Scientist: The target is a DUF3617 family protein from Alphaproteobacteria, possibly just one domain of it, and the binder is a nanobody, numbered sequentially along its chain.

Target: MFGQLRPGTWGIRERGEDRARRVCLRSERDLVQLRHRGQSCRRIVIEDNASAATIQYSCGGSGYGRTSIRRESPDLVQLRTDGFDGGAPFSFEAEGRRVGDCR

Starting nanobody: EVQLVESGGGLVQTGGSLRLSCTASGSISRFSFMGWYRQVPGTQYELVAGILSFGVTYYEDSVKGRFTISRDNAKNTLYLQMNSLKPEDTGMYYCAGALRGTNALSWGQGTQVTVSS

Predicted structure:
């Protein structure tokens, strides 16, 4: 699935929010670990095919998550992520859309 | 909206056990997260134990090895098995959950747990 996405800067907008967060898509981690950004976490691939992926990750005491991503086009994904950030649960859906090049 | 109703609280001696139940008015399979929070009077709510929709659990350090969270989707019920109870476990215990796609918790009314020395 991730090899089917165009590289570059992606806007990530959580459902119900007006503003998108920008992310340079360098690796699958940049879309998977939205609540654990910049952390080196152990990952397990639950599912990965041409149109969808589900990745579970563990950051030790900082928490863990599970992110499901569905590709609608090379420039557009729908994602859902659930987990714990420390002792705080999170659950949200977001749309990712490629908006340009990284720099 | 889904209603949550707790039961199983009560008075128990140190070292004893209780099992809390939380019954939902709708299907709990739709929750991305369910958990048990407790409040000691005059304090903030603390997450004691939680369970995600894919089965991963969380426990506060003070209850690890003594408490077990589980759920039964067929009965729409969340459980907290509380073993080796201590006086510091005394408090009001609340069931809470978040439906998939929301950031808001639905809360029960609470059940009192009192552990005597």
């Amino acid at each position: 699935m991730f090899g089917q996405l165009r590289p570059g800067t992606w806007g990530i907008r959580e459902r119900g929010e007006d503003r998108a967060r920008r992310v340079c898509l360098r690796s699958e981690r940049d879309l998977v670990q939205l609540r654990h950004r910049g952390q080196s976490c152990r990952r397990i691939v639950i599912e990965d095919n041409a149109s969808a992926a589900t990745i579970q990750y563990s950051c030790g005491g900082s928490g863990y998550g599970r992110t499901s991503i569905r590709r609608e086009s090379p420039d557009l994904v729908q994602l859902r992520t659930d987990g714990f950030d420390g002792g705080a649960p999170f659950s949200f859906e977001a749309e990712g859309r490629r908006v340009g090049d990284c720099r | 909206e889904v209603q949550l109703v707790e039961s199983g609280g009560g008075l128990v001696q140190t070292g004893g056990s209780l099992r809390l139940s939380c019954t939902a008015s709708g299907s709990i399979s739709r929750f991305s997260f369910m958990g048990w929070y407790r409040q000691v009077p005059g304090t903030q709510y603390e997450l004691v134990a939680g369970i995600l929709s894919f089965g991963v659990t969380y426990y506060e350090d003070s209850v690890k090895g003594r408490f077990t969270i589980s759920r039964d989707n067929a009965k729409n019920t969340l459980y907290l098995q509380m073993n080796s109870l201590k006086p510091e476990d005394t408090g009001m215990y609340y069931c809470a959950g978040a439906l998939r796609g929301t950031n808001a918790l639905s809360w029960g009314q609470g059940t009192q747990v009192t552990v005597s020395s």

Where is the site?

Colleague: On the target's strands, at Gln56, Tyr64 to Arg66, Asp82 to Phe84, and Pro89 to Ser91. All structures and binding effects here are model predictions, and experiments might show otherwise. We compare each mutant with the parent, the best design so far.

Scientist: Take p.Leu52Pro, in CDR2. The starting nanobody has no reliable pose, so Leu52 has no known contacts. Is predicted binding enhanced?

Colleague: No, diminished, and the parent stays. The mutant has no reliable pose either, so contacts can't explain it. Proline may restrict the backbone unfavorably.

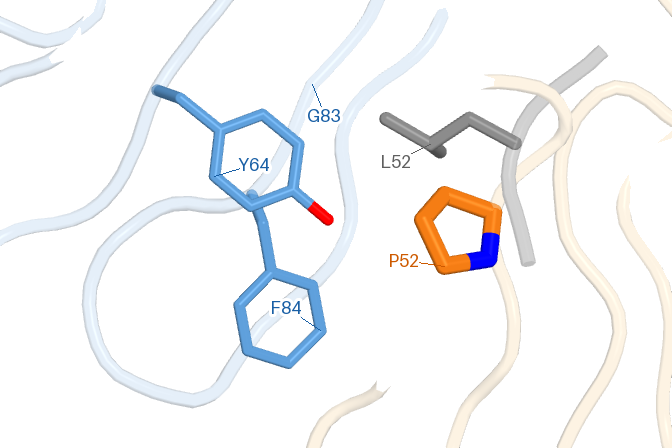
The p.Leu52Pro replacement near target Tyr64, Gly83 and Phe84, with the old side chain gray, the new one orange and target residues blue. Only one of the repeated predictions is pictured each time, with dashes for its possible hydrogen bonds; the text follows the consensus of the predictions, so the two can differ.

Scientist: Tyr58, also in CDR2, likewise has no assignable contacts. If I drop p.Tyr58Phe from the panel, do I miss a better binder?

Colleague: Yes, keep it; predicted binding is far better, and this becomes the parent. A credible pose appears, with Phe58 against target Tyr64 and Phe84. Only a hydroxyl is removed, which suggests that this aromatic patch prefers a wholly nonpolar partner.

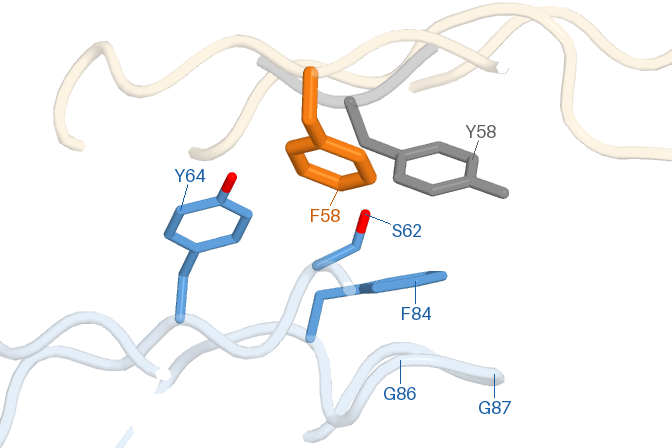
The p.Tyr58Phe replacement with target residues including Tyr64 and Phe84.

Scientist: Now p.Phe33Trp, p.Phe54Arg and p.Phe58Val together. Phe33, in CDR1, rests on target Phe84 and Pro89; Phe54, in CDR2, on Gln56, Gly65, Arg66 and Asp82; and Phe58 on Tyr64 and Phe84. Does this mutant hold on more tightly?

Colleague: Seemingly not; its modelled grip loosens greatly, and no dependable pose remains. Arg54 might be repelled by target Arg66, but no replacement can be blamed individually.

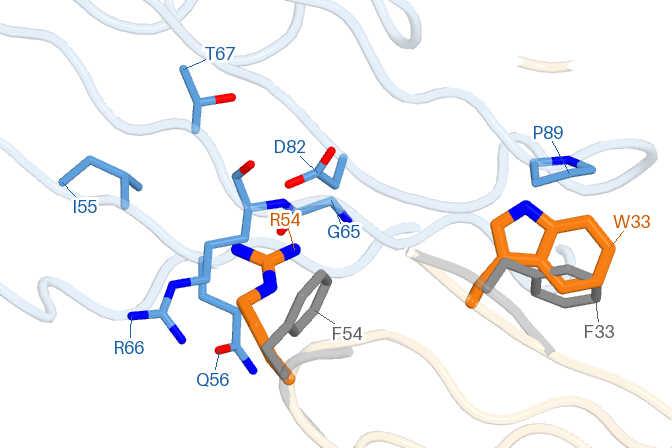
The p.Phe54Arg and p.Phe33Trp replacements laid onto the parent's pose, with target residues including Gln56, Arg66, Asp82 and Pro89.

Scientist: Ala98, in CDR3, touches target Pro89. What happens to binding with p.Ala98Leu?

Colleague: It is predicted to improve, so Leu98 is carried forward. Leucine keeps Pro89 and also reaches target Phe90, probably covering nonpolar surface that alanine is too short to reach.

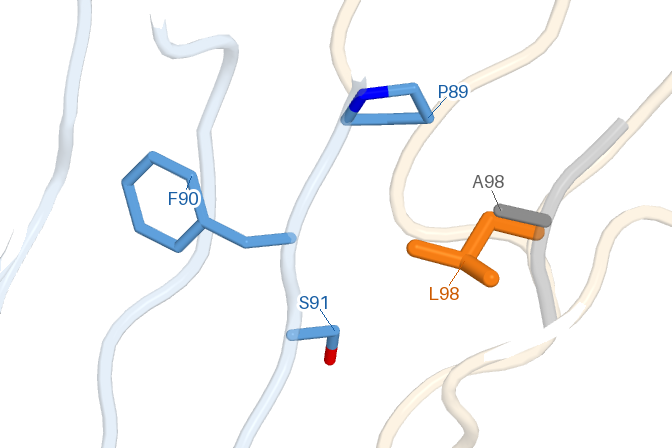
The p.Ala98Leu replacement beside target Pro89, Phe90 and Ser91.

Scientist: Phe54 still lies over target Gln56, Gly65, Arg66 and Asp82. Does p.Phe54Tyr reduce the hold?

Colleague: Yes, the predicted hold is reduced, so Phe54 stays. Tyr54 hydrogen-bonds to the backbone of Arg66 and Asp82 but stops packing on Gly65 and Asp82. Binder Arg100 also ends up farther from target Arg80. The new bonds may not repay the lost packing and the cost of stripping water from a hydroxyl.

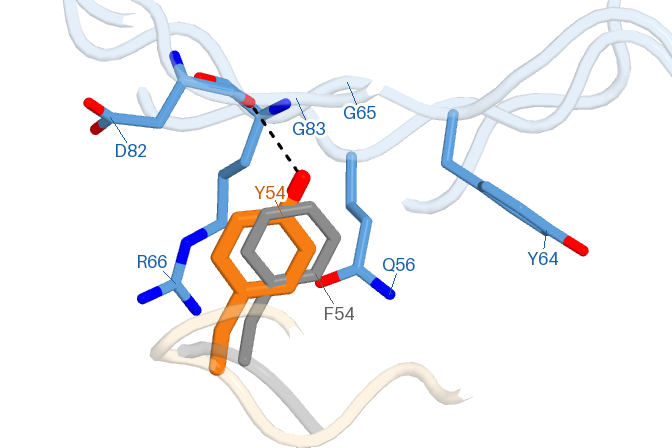
The p.Phe54Tyr replacement with target residues including Gln56, Gly65, Arg66 and Asp82.

Scientist: Consider p.Ser32Ala, p.Phe58Ile and p.Arg100Phe. Ser32, in CDR1, touches target Asp82, and Phe58 sits on Tyr64 and Phe84. Arg100, in CDR3, forms a salt bridge with Asp82 but lies against the like-charged Arg80. Is predicted binding enhanced?

Colleague: Yes, enhanced, and this is the new parent. Ala32 and Phe100 pack on Asp82, while Ile58 keeps Tyr64 and Phe84. Binder Ser53 gains hydrogen bonds to Arg66 and Asp82, and Leu52 reaches Phe84, although Phe33 leaves Phe84 and Phe54 leaves Asp82. Relief of charge repulsion may offset the lost salt bridge, but the credit belongs to the set.

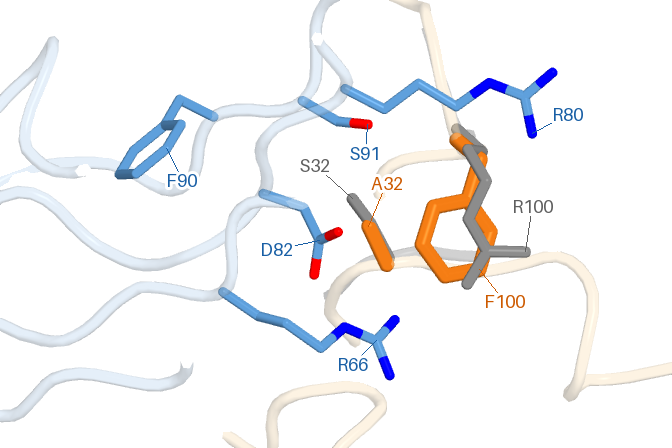
The p.Arg100Phe and p.Ser32Ala replacements with target residues including Arg66, Arg80 and Asp82.

Scientist: In this parent, Phe54 covers target Gln56, Tyr64, Gly65 and Arg66. Would dropping p.Phe54Gln mean missing a better binder?

Colleague: No, drop it; predicted binding declines sharply. Gln54 only grazes Gln56, Arg66 and Asp82. Binder Phe33 returns to Phe84, but Leu52 loses it, and Ser53 loses its bond to Asp82. A flexible polar chain seems a poor substitute for a flat ring.

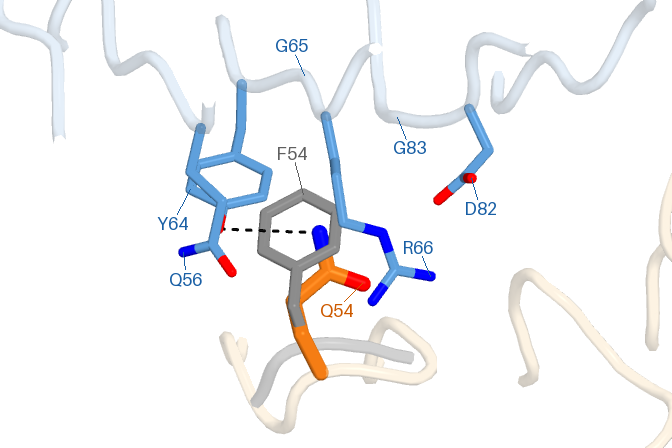
The p.Phe54Gln replacement with target residues including Gln56, Arg66 and Asp82.

Scientist: With p.Phe54Ile, that same ring gives way to another nonpolar side chain. Does the mutant hold on more tightly?

Colleague: Seemingly not; its computed grip is much looser. Ile54 touches target Gln56 and Arg66 but misses Tyr64 and Gly65, and Phe33 and Ser53 shift as before. Shape probably matters here: glycine has no side chain, leaving a flat stretch that a ring covers better than a branched chain.

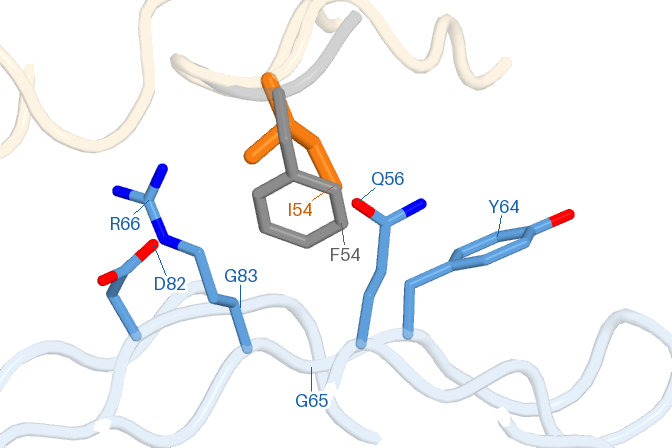
The p.Phe54Ile replacement with target Gln56, Tyr64, Gly65 and Arg66 among the residues drawn.

Scientist: Phe100 rests on target Asp82. What happens if we go with p.Phe100Lys?

Colleague: Nothing really; predicted binding is roughly unchanged, and the parent stays. Lys100 just brushes Arg80, Asp82 and Ser91. Binder Ser53 loses its hydrogen bonds, while Phe33 gains Phe84 and Phe54 gains Asp82. So neither a ring at position 100 nor the Ser53 bonds appear essential.

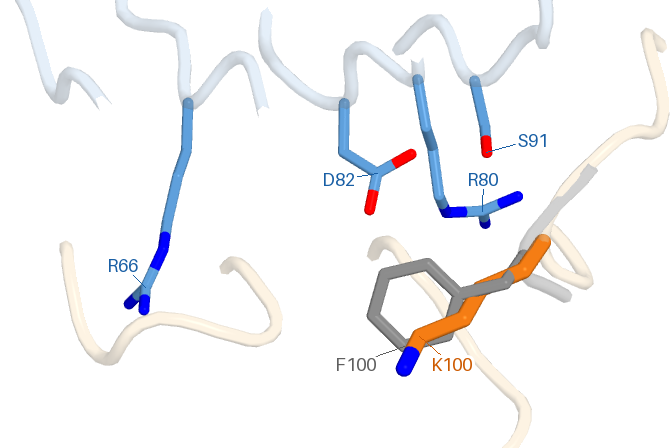
The p.Phe100Lys replacement near target Arg66, Arg80, Asp82 and Ser91.

Scientist: Gly101, in CDR3, hydrogen-bonds through its backbone to target Ser91. Does p.Gly101Asp reduce the hold?

Colleague: Yes, the modelled hold is reduced, so Gly101 stays. Asp101 makes no lasting target contact, and extra packing by binder Phe33 on Phe84 and Phe54 on Asp82 and Gly83 doesn't compensate. Glycine may let the loop adopt a shape that suits the Ser91 bond.

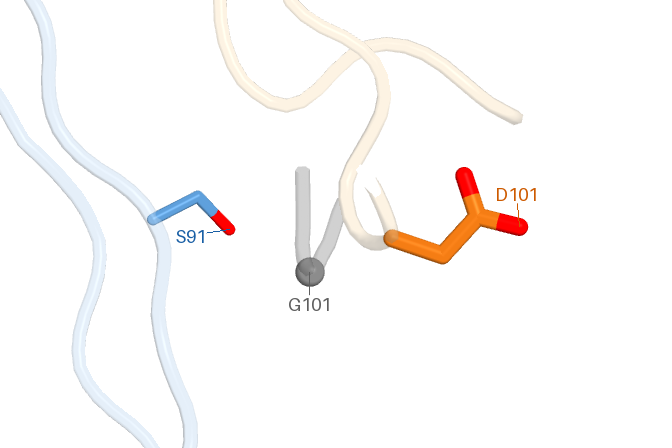
The p.Gly101Asp replacement near target Ser91.

Scientist: Next are p.Leu52Thr, p.Phe54Tyr and p.Ile58Tyr. Leu52 touches target Tyr64, Gly83 and Phe84; Phe54 covers Gln56 and Tyr64 to Arg66; and Ile58 meets Tyr64 and Phe84. Is predicted binding enhanced?

Colleague: No, greatly diminished. Thr52 keeps only Phe84, and Tyr58 trades Tyr64 for Gly86. Tyr54 again bonds to the target backbone and loses Gly65. Nearby, binder Phe33 and Val56 gain Phe84, Leu47 moves from Phe84 to Gly87, and Ser53 loses its bonds. Together, the added hydroxyls probably disturb the nonpolar cluster around Tyr64.

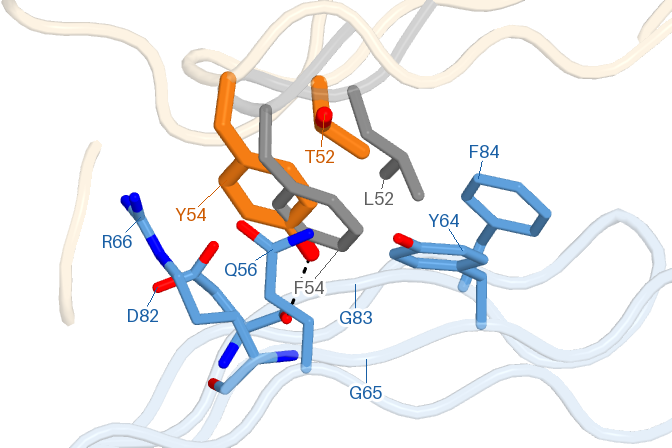
The p.Phe54Tyr and p.Leu52Thr replacements with target residues including Tyr64, Gly65, Gly83 and Phe84.

Scientist: What about p.Leu52Gln, p.Gly101Trp and p.Leu105Ile? Leu52 has those same partners, Gly101 bonds to target Ser91, and Leu105, in CDR3, grazes Pro89. Would dropping this mutant lose a better binder?

Colleague: No, drop it; predicted binding falls steeply. Yet Gln52 hydrogen-bonds to Tyr64 and the Gly83 backbone. Trp101 keeps the Ser91 bond and spreads over Arg80, Thr81 and Ser91 to Glu93, while binder Thr102 also bonds to Ser91. However, position 52 loses Phe84, Phe54 loses Gly65, Ser53 loses Asp82, and Ile105 has no stable contact. The additions may not make up for disturbed central packing, though the replacements can't be separated.

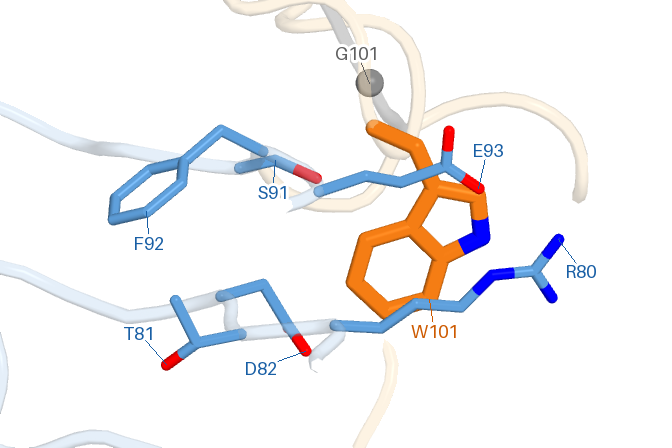
The p.Gly101Trp replacement with target residues including Arg80, Thr81, Ser91, Phe92 and Glu93.

Scientist: Take p.Ala32Leu, p.Leu99Ser and p.Thr102Asn. Ala32 sits against target Asp82, while Leu99 and Thr102, in CDR3, only skim Ser91. Does this mutant hold on more tightly?

Colleague: Seemingly not; its predicted grip is far weaker, with no trustworthy pose. Leu32 might crowd Asp82, or the other replacements might reshape CDR3, but there are no contacts to decide it.

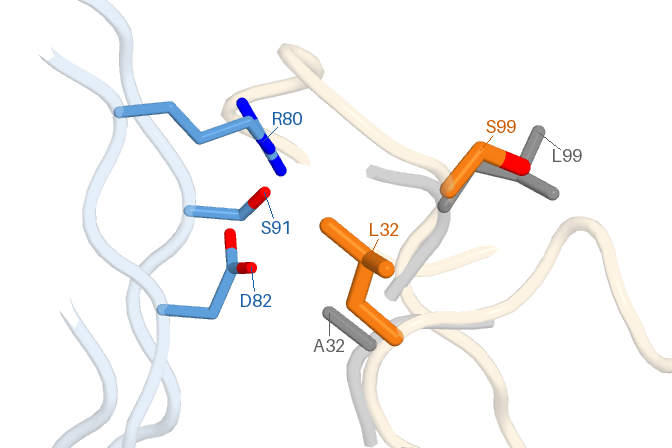
The p.Ala32Leu and p.Leu99Ser replacements near target Arg80, Asp82 and Ser91.

Scientist: Ala32 touches target Asp82, Ile58 touches Tyr64 and Phe84, and Leu98 touches Pro89 and Phe90. What happens with p.Ala32Phe, p.Ile58Tyr and p.Leu98Ala?

Colleague: Predicted binding gets much weaker. Phe32 lies on Pro89, Phe90 and Ser91 instead of Asp82, Tyr58 loses Tyr64, and Ala98 loses Phe90. Binder Asn103 picks up Phe90 and Ser91, while Ser53 loses its bonds. Undoing the earlier gain at position 98 plausibly contributes, but its share is unknown.

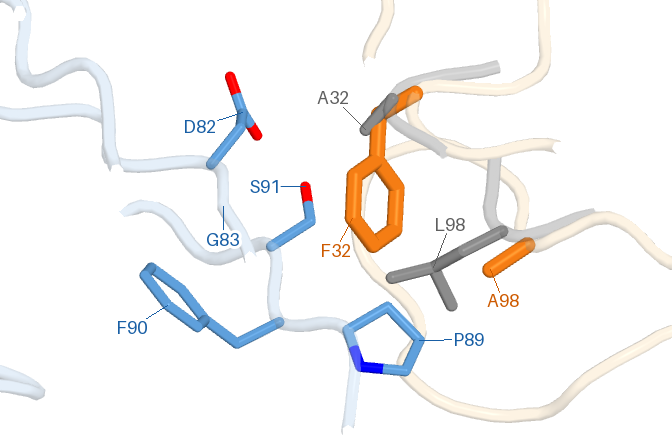
The p.Ala32Phe and p.Leu98Ala replacements with target residues including Asp82, Pro89, Phe90 and Ser91.

Scientist: Do p.Ile58Arg, p.Leu98Ile and p.Gly101Asn together reduce the hold? They replace the partners of target Tyr64 and Phe84, of Pro89 and Phe90, and of Ser91, respectively.

Colleague: Yes, the computed hold is greatly reduced, and no convincing pose survives. A charge against the aromatic patch could be costly, but all these positions contact the target, so the cause remains open.

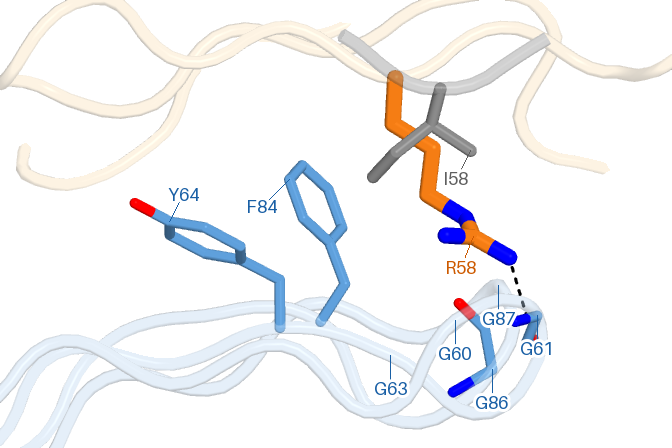
The p.Ile58Arg replacement with target residues including Tyr64 and Phe84.

Scientist: And p.Ile58Tyr alone, where isoleucine touches target Tyr64 and Phe84? Is predicted binding enhanced?

Colleague: No, greatly diminished. Tyr58 keeps Phe84 but loses Tyr64; binder Phe33 gains Phe84, and Ser53 loses its bond to Asp82. Since phenylalanine does far better than tyrosine in the starting design, the hydroxyl is a likelier problem than the ring. This replacement could by itself account for the decline in the combinations containing it.

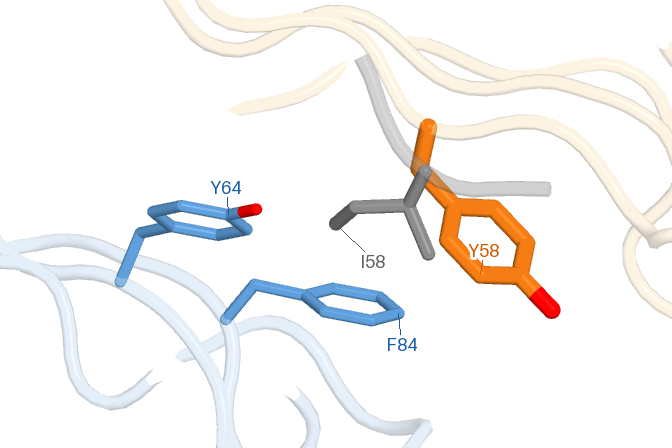
The p.Ile58Tyr replacement beside target Tyr64 and Phe84.

Scientist: Which design comes out best?

Colleague: The one carrying p.Ser32Ala, p.Tyr58Ile, p.Ala98Leu and p.Arg100Phe relative to the start. Its predicted binding is far better, and its interface is modelled with confidence.

Final nanobody: EVQLVESGGGLVQTGGSLRLSCTASGSISRFAFMGWYRQVPGTQYELVAGILSFGVTIYEDSVKGRFTISRDNAKNTLYLQMNSLKPEDTGMYYCAGLLFGTNALSWGQGTQVTVSS

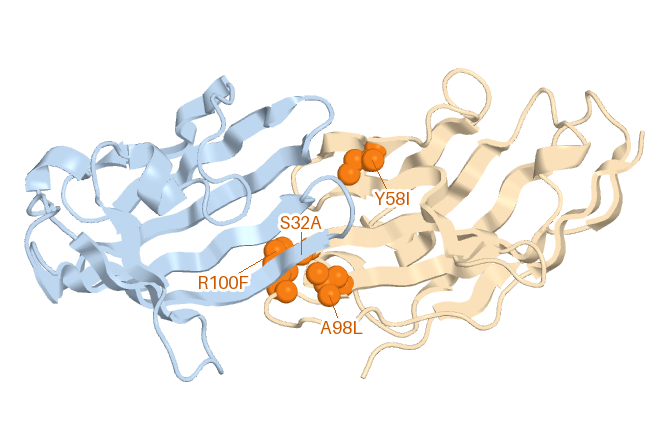
The final complex, with the target pale blue, the binder pale orange and the side chains that differ from the start as orange spheres.

Scientist: So what does this target want from a binder?

Colleague: The predictions favor nonpolar packing across its strands. Target Tyr64 and Phe84 suit isoleucine or phenylalanine at binder position 58, supported by Leu47, Leu52 and Val56. The stretch at Gln56 and Tyr64 to Arg66 favors the plain ring of Phe54. Leu98 covers Pro89 and Phe90, with Phe33 also on Pro89, and Gly101 offers its backbone to Ser91.

Near target Asp82, the best design has a small Ala32 and a hydrogen-bonding Ser53, though neither is tested alone, and position 100 accepts phenylalanine or lysine. The predictions argue against tyrosine at 58; tyrosine, glutamine or isoleucine at 54; proline at 52; aspartate at 101; and, more generally, trading snug nonpolar packing for extra hydrogen bonds.